# Minibinder design against Protein NATD1

The target is Protein NATD1 from Braconidae.

Target sequence: MNTSTLFISHFSRIIIQTRCLFGVHHNPKRQIFYIKLNNNERATLLYKKNDNILDIKSVYVPEEYENRGIARLLAEAAFTYAIKENFNLILTCKYTQRVYEKIKSPELEDRVIGPLNLLKPL

Starting binder: SKKEIKEEIYRIMQIQDKLLDRAYALMREIMKSPDSKENEKKIKELRKIVPIIIKLAERMQELEAML

All structures and outcomes below are computed predictions that no experiment has checked.

## 1. Candidate p.Val50Thr

Threonine replaces Val50, which sits in the binder's second helix against target Phe11. The binder bearing it is predicted to stick about as well as the starting design, so valine stays. Thr50 still meets Phe11, suggesting that its similar branched shape serves despite the added hydroxyl.

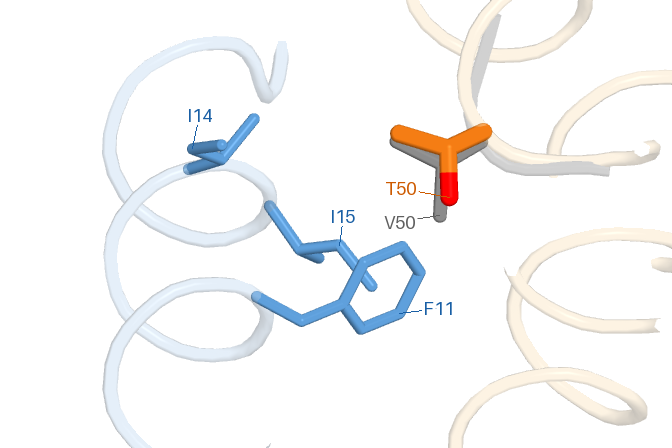
The p.Val50Thr site, with the old side chain gray, the new one orange, and target Phe11, Ile14 and Ile15 blue. Throughout, dashed lines are the polar contacts of just the one model drawn; the text counts only contacts that most of the models share.

## 2. Candidate p.Glu64Leu

Binder Glu64, late in the second helix, lies against target Phe22 and hydrogen-bonds to the backbone of target Gly23. The predicted outcome for leucine is a loss of affinity, and glutamate stays. No reliable bound arrangement emerges, possibly because leucine's side chain cannot make polar contacts.

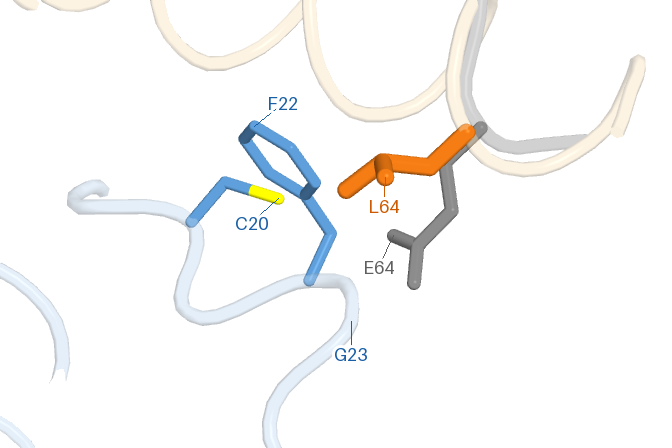
Replacement p.Glu64Leu overlaid on the earlier complex, beside target Cys20, Phe22 and Gly23.

## 3. Candidate p.Lys3Met/p.Lys6Ala/p.Val50Trp

Binder Lys3 and Lys6, early in the first helix, only graze target Asn38 and Lys36 respectively, while Val50 rests on target Phe11. Modelled against the target, this variant loses affinity and is dropped. Its placement is uncertain. Tryptophan may crowd Phe11, but its effect cannot be separated from the lysine replacements.

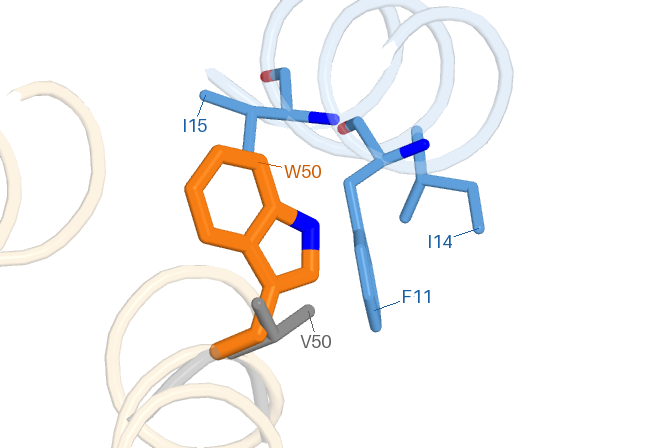
Replacement p.Val50Trp overlaid on the earlier complex, near target Phe11, Ile14 and Ile15.

## 4. Candidate p.Ile54Val

Binder Ile54, in the second helix, contacts target Thr18, and valine shortens it by one carbon. This binder is predicted to stick better than the starting design and becomes the best design so far.

Val54 keeps the Thr18 contact, while binder Leu20 gains target Ile15 and binder Met31 loses target Thr5. Both shifts also occur in candidate 1 without benefit, so the contacts alone do not explain the gain.

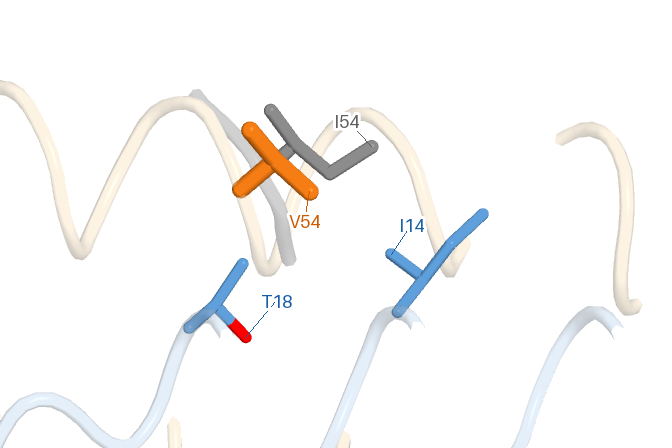
Replacement p.Ile54Val beside target Ile14 and Thr18.

## 5. Candidate p.Glu64Trp

Tryptophan replaces binder Glu64, which leans on target Phe22. The predicted outcome is weaker binding than the best design so far, and glutamate stays. Trp64 touches target Phe22 and Gly23. Elsewhere, binder Ile30 reaches target Ser4 and binder Leu20 loses target Arg19. Together with the leucine result, this suggests that position 64 prefers a polar side chain to more hydrophobic surface.

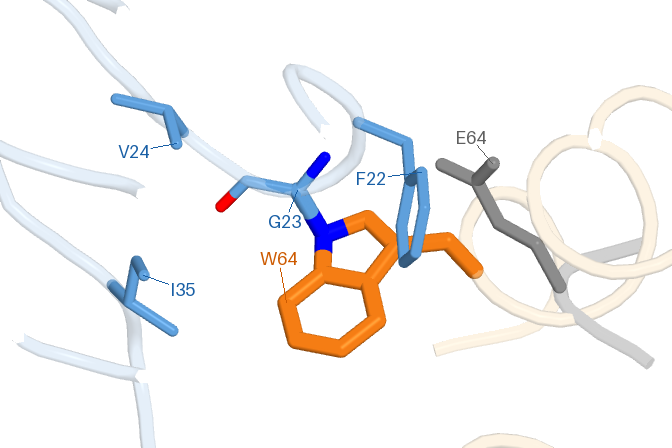
Replacement p.Glu64Trp with target Phe22, Gly23, Val24 and Ile35.

## 6. Candidate p.Ile30Lys/p.Val54Phe/p.Leu67Ala

The binder's first-helix Ile30, second-helix Val54 and terminal Leu67 touch target Ile8, Thr18 and Phe22 respectively. The variant shows a large computed loss of affinity and is discarded. It has no dependable docking position. Charge beside Ile8, bulk against Thr18 and reduced cover for Phe22 could each contribute.

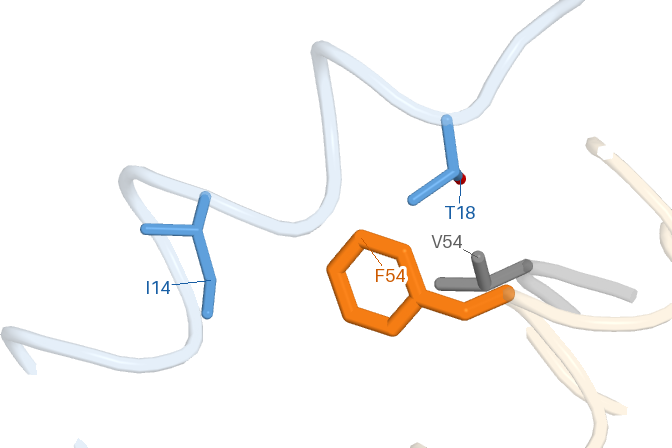
Replacement p.Val54Phe beside target Ile14 and Thr18.

## 7. Candidate p.Lys6His/p.Tyr24Ile/p.Val50Phe

In the binder, Lys6 brushes target Lys36, first-helix Tyr24 lies against target Ile15, Lys102 and Ile103, and Val50 meets target Phe11 and Ile14. This binder is expected to stick far worse than the best design so far and is set aside. Its contacts cannot be assigned reliably. Isoleucine may fail to span the surface under the tyrosine ring, and phenylalanine may overfill position 50.

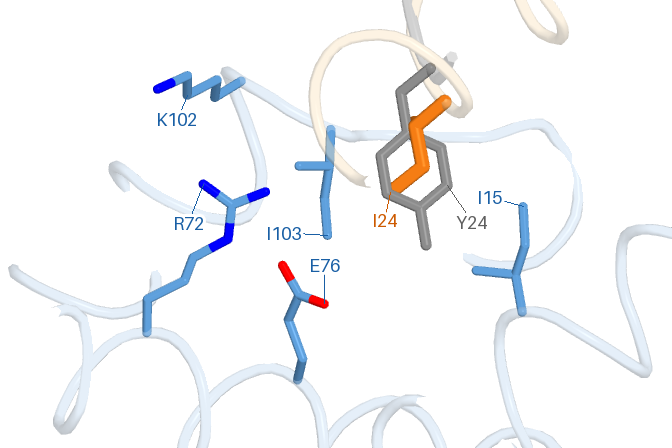
Replacement p.Tyr24Ile among target Ile15, Lys102 and Ile103.

## 8. Candidate p.Tyr10Asp/p.Leu46Glu/p.Val50Ala/p.Ile53Leu

Binder Tyr10, in the first helix, touches target Ile70. On the second helix, Leu46 and Val50 share target Phe11, Val50 also meets target Ile14, and Ile53 skims target Thr18. The predicted outcome is a large loss of affinity, so none is kept. No convincing complex emerges, plausibly because two carboxylates now face nonpolar groups, where shedding water is costly, and alanine covers less of Phe11.

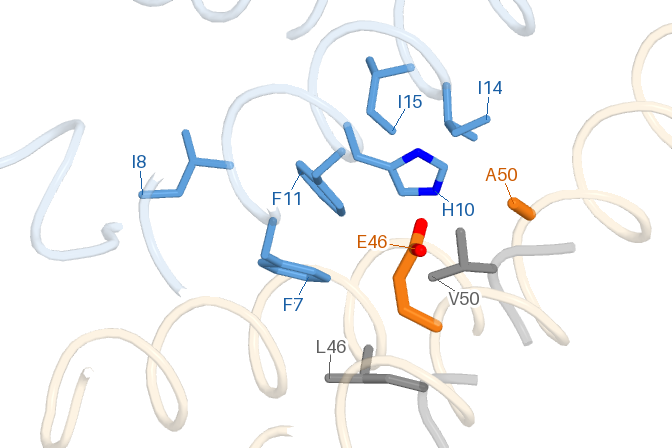
Replacements p.Leu46Glu/p.Val50Ala near target Phe7, Phe11 and Ile14.

## 9. Candidate p.Gln16Leu/p.Leu20Phe/p.Pro34Glu/p.Leu46Met

On the binder's first helix, Gln16 hydrogen-bonds to target Arg19, and Leu20 touches target Ile15 and Arg19. The backbone of loop residue Pro34 bonds to target Ser4, and Leu46 meets target Phe11. Modelled against the target, the variant loses much affinity and is dropped. Its binding mode is unresolved, though removing a polar partner and adding a ring beside Arg19 may both hurt.

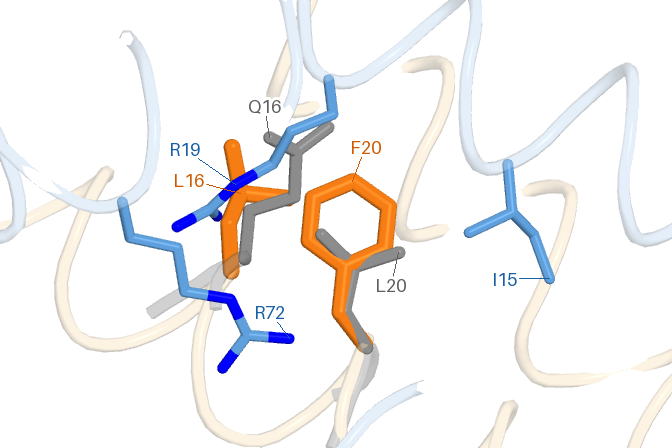
Replacements p.Gln16Leu/p.Leu20Phe with target Ile15, Arg19 and Arg72.

## 10. Candidate p.Arg28Lys

Binder Arg28, late in the first helix, hydrogen-bonds to the backbone of target Lys102. With lysine, the binder is predicted to stick about as well as the best design so far, so arginine stays. Lys28 bonds to the backbone of target Glu101 instead, suggesting that either long, positive donor can serve.

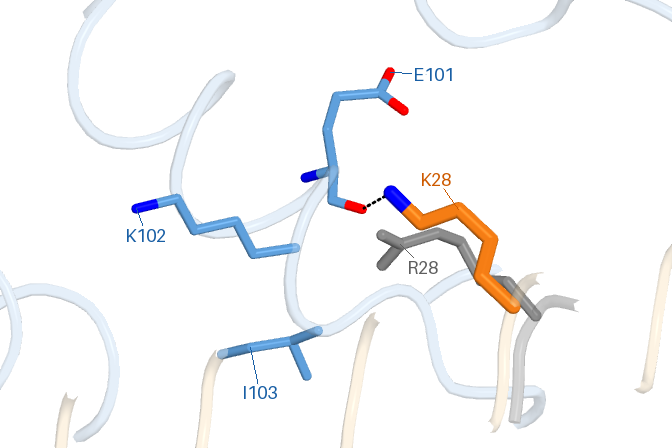
Replacement p.Arg28Lys beside target Glu101, Lys102 and Ile103.

## 11. Candidate p.Asp17Ser/p.Leu20Ile/p.Glu38Lys/p.Ile53Leu

Binder Asp17, midway along the first helix, forms salt bridges with target Arg19 and Arg72 but lies near the like-charged target Glu76. Binder Leu20 touches target Ile15 and Arg19, binder Glu38 has no steady partner, and binder Ile53 grazes target Thr18. The predicted outcome is a gain of affinity, and all four replacements carry forward.

Ser17 hydrogen-bonds to Arg19, Ile20 keeps both partners, and Lys38 and Leu53 make little or no contact. The binder shifts, bringing its Met13 onto target Cys20 and Leu21, with a backbone hydrogen bond to Arg19. Binder Glu7, Met13 and Gln14 lose target Arg68, Gly69 and Asn67 respectively. Relief of repulsion and the new packing may outweigh the lost salt bridges, but no single replacement can take the credit.

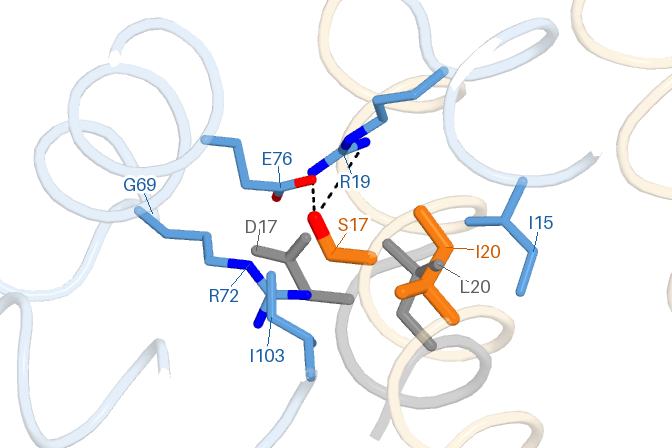
Replacements p.Asp17Ser/p.Leu20Ile among target Ile15, Arg19, Arg72 and Glu76.

## 12. Candidate p.Met27Phe

Binder Met27, in the first helix, nestles against target Ile8 and Phe11. The phenylalanine variant shows a large computed loss of affinity, so methionine stays. The binder finds no clear seat on the target, probably because a rigid ring cannot fit where the flexible chain does.

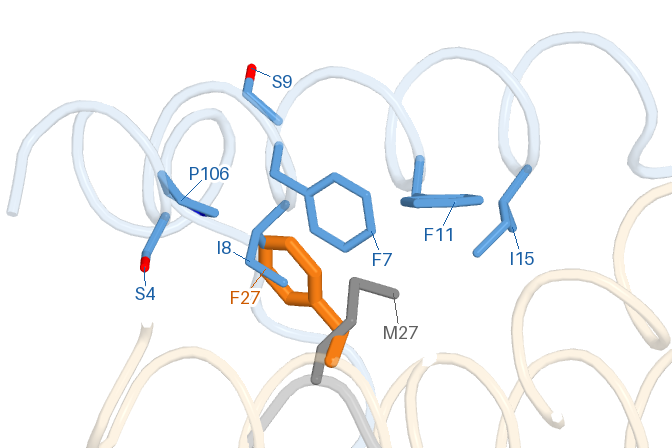
Replacement p.Met27Phe overlaid on the earlier complex, near target Phe7, Ile8 and Phe11.

## 13. Candidate p.Tyr24Ala/p.Pro34Gln/p.Ile43Ala/p.Leu53Ala

Binder Tyr24 spans target Ser12, Ile15, Ile103, Lys104 and Ser105. Second-helix Ile43 meets target Phe7, while binder Pro34 grazes target Ser4 and binder Leu53 grazes target Ile15 and Thr18. This binder is predicted to stick far worse than the best design so far and is discarded.

Ala24 only brushes target Lys102 and Ile103, Gln34 has no steady partner, Ala43 retains Phe7, and Ala53 skims Thr18. Binder Met13 also loses its hold on target Arg19, Cys20 and Leu21. Removing the broad tyrosine ring is a likely cause, though it is not tested alone.

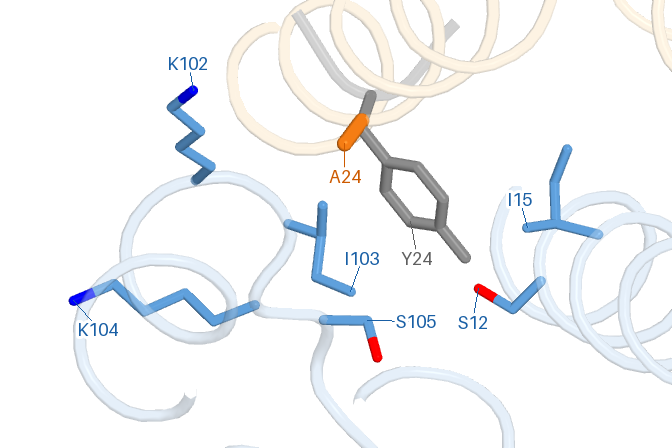
Replacement p.Tyr24Ala among target Ser12, Ile15, Ile103 and Ser105.

## 14. Candidate p.Met13Phe

Binder Met13, in the first helix, touches target Cys20, Leu21, Phe22 and Leu73, and its backbone bonds to target Arg19. The predicted outcome for phenylalanine is essentially unchanged affinity, and methionine stays. Phe13 keeps the backbone bond and lies against target Arg19, Arg72 and Leu73, apparently trading one set of contacts for a comparable one.

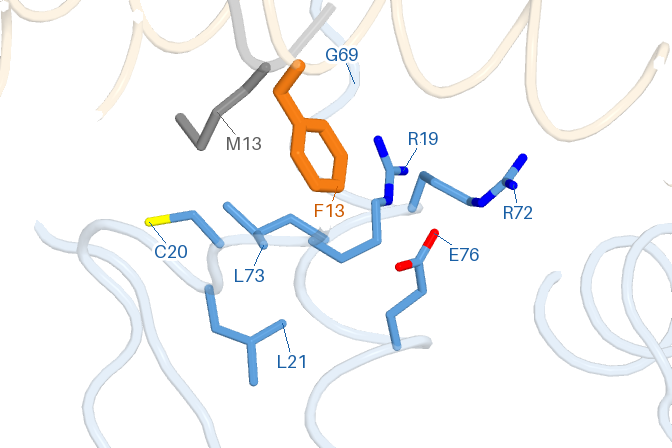
Replacement p.Met13Phe with target Arg19, Cys20, Leu21, Arg72 and Leu73.

## 15. Candidate p.Gln14Met

Binder Gln14, in the first helix, makes only glancing contact with target Arg68 and Gly69. Modelled against the target, the methionine variant gains affinity and becomes the best design so far. Met14 settles onto target Gly69 and Leu73. A nonpolar chain of similar length probably suits this patch better than an amide, which prefers water or a hydrogen-bond partner.

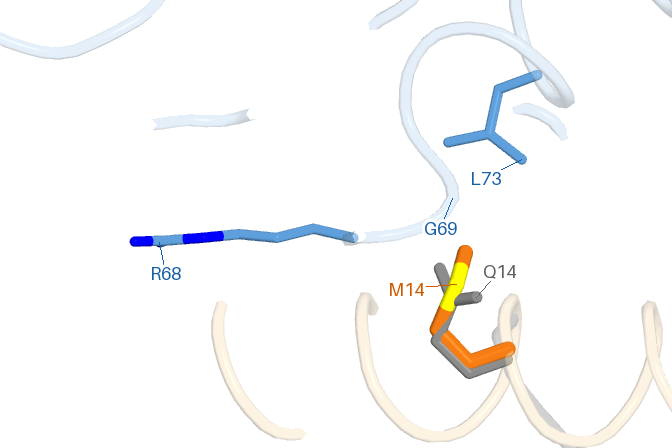
Replacement p.Gln14Met beside target Arg68, Gly69 and Leu73.

## 16. Candidate p.Tyr10Arg/p.Ala23Leu/p.Glu64Asp

Binder Tyr10 rests on target Arg68 and bonds to its backbone, first-helix Ala23 just reaches target Ile15, and binder Glu64 meets target Phe22. This binder is expected to stick far worse than the best design so far and is dropped. Its position is poorly defined. Repulsion from Arg68, crowding at Ile15 and a shorter reach toward Phe22 are all possible causes.

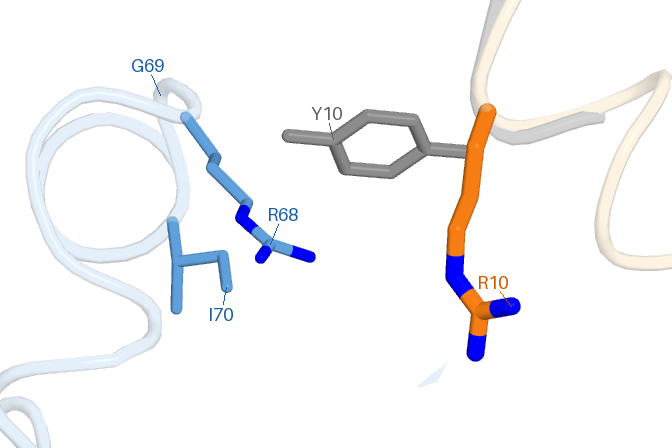
Replacement p.Tyr10Arg overlaid on the earlier complex, beside target Arg68, Gly69 and Ile70.

## 17. Candidate p.Pro34Asp/p.Arg47Met/p.Pro51Ser

Pro34 in the binder's loop grazes target Ser4. In its second helix, Arg47 brushes target Phe7 and Pro51 has no steady partner. The predicted outcome is a gain of affinity, and all three replacements carry forward.

Met47 now lies against target Phe11, while Asp34 and Ser51 make no lasting target contact. Extra nonpolar cover for Phe11 may help, as may removing a helix-disrupting proline, but these effects are not separated.

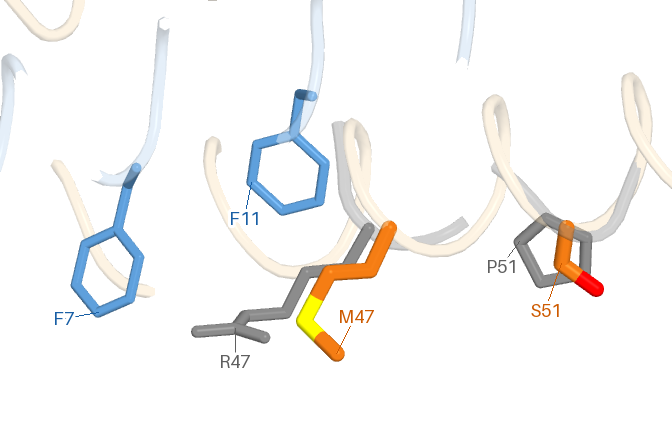
Replacements p.Arg47Met/p.Pro51Ser with target Phe7 and Phe11.

## 18. Candidate p.Ala23Leu

Binder Ala23, lightly touching target Ile15, is now replaced on its own. The variant shows a large computed loss of affinity, so alanine stays. No trustworthy complex results. The light contact probably marks a tight space that leucine overfills, which could also account for candidate 16.

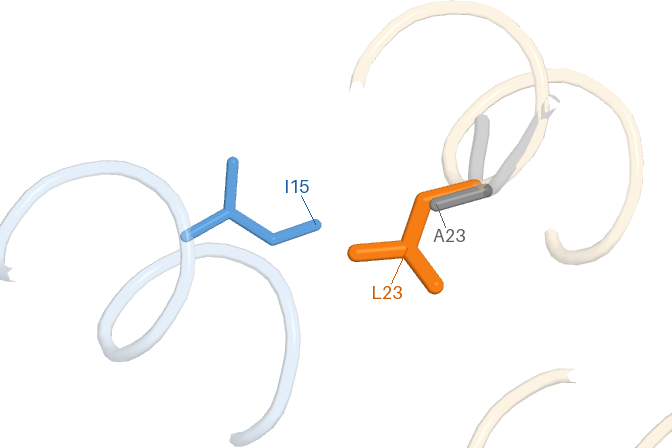
Replacement p.Ala23Leu overlaid on the earlier complex, beside target Ile15.

## 19. Candidate p.Tyr24Glu/p.Met31Lys/p.Leu46Gly

Binder Tyr24 covers target Ser12, Ile15, Ile103 and Ser105, while binder Met31 and Leu46 touch target Ile8 and Phe11 respectively. This binder is predicted to stick far worse than the best design so far and is discarded. It cannot be placed with confidence. Two new charges facing hydrophobic surface probably hurt, and glycine removes packing and may loosen the second helix.

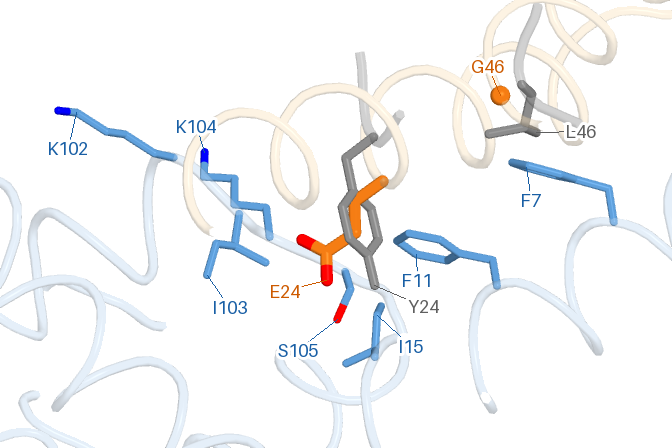
Replacements p.Tyr24Glu/p.Leu46Gly among target Phe11, Ile15, Ile103 and Ser105.

## The resulting design

The best design overall is candidate 17, predicted to bind far better than the start, with a confidently modelled interface. It combines the replacements from candidates 4, 11, 15 and 17.

Final binder: SKKEIKEEIYRIMMIQSKLIDRAYALMREIMKSDDSKKNEKKIKELMKIVSILVKLAERMQELEAML

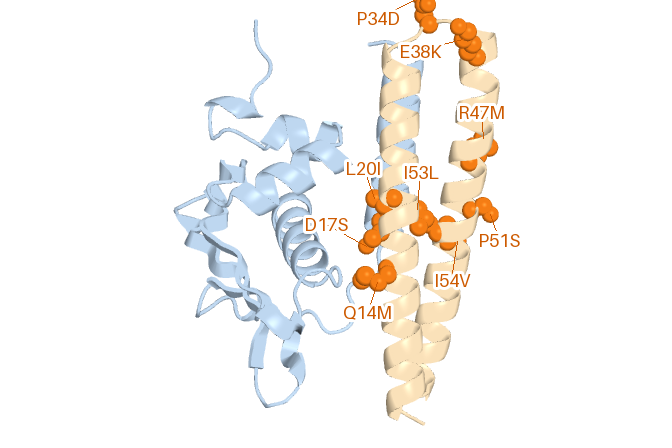
The final complex, with the target pale blue, the binder pale orange and side chains that differ from the start as orange spheres.

## What this target wants from a binder

The predictions favor close nonpolar cover of the target helix bearing Ile8, Phe11 and Ile15. Binder Met27, Met31, Leu46, Met47 and Val50 supply flexible or compact side chains around the first two, while binder Ile20 and the broad Tyr24 ring cover Ile15. Nonpolar chains at binder positions 13 and 14 suit the patch around target Leu73.

Favored polar contacts run from binder Gln16 and Ser17 to the target's Arg19 region, from binder Asp21 to target Arg72 and Lys102, and from a positive donor at binder position 28 to the backbone near Lys102. Glutamate is preferred over leucine or tryptophan at binder position 64.

The clearest things to avoid in the binder are extra bulk at position 23 and a rigid ring at 27. Combined replacements also argue, less directly, against aromatics at 50 and 54, losing the ring at 24, and charges facing the target's hydrophobic helix.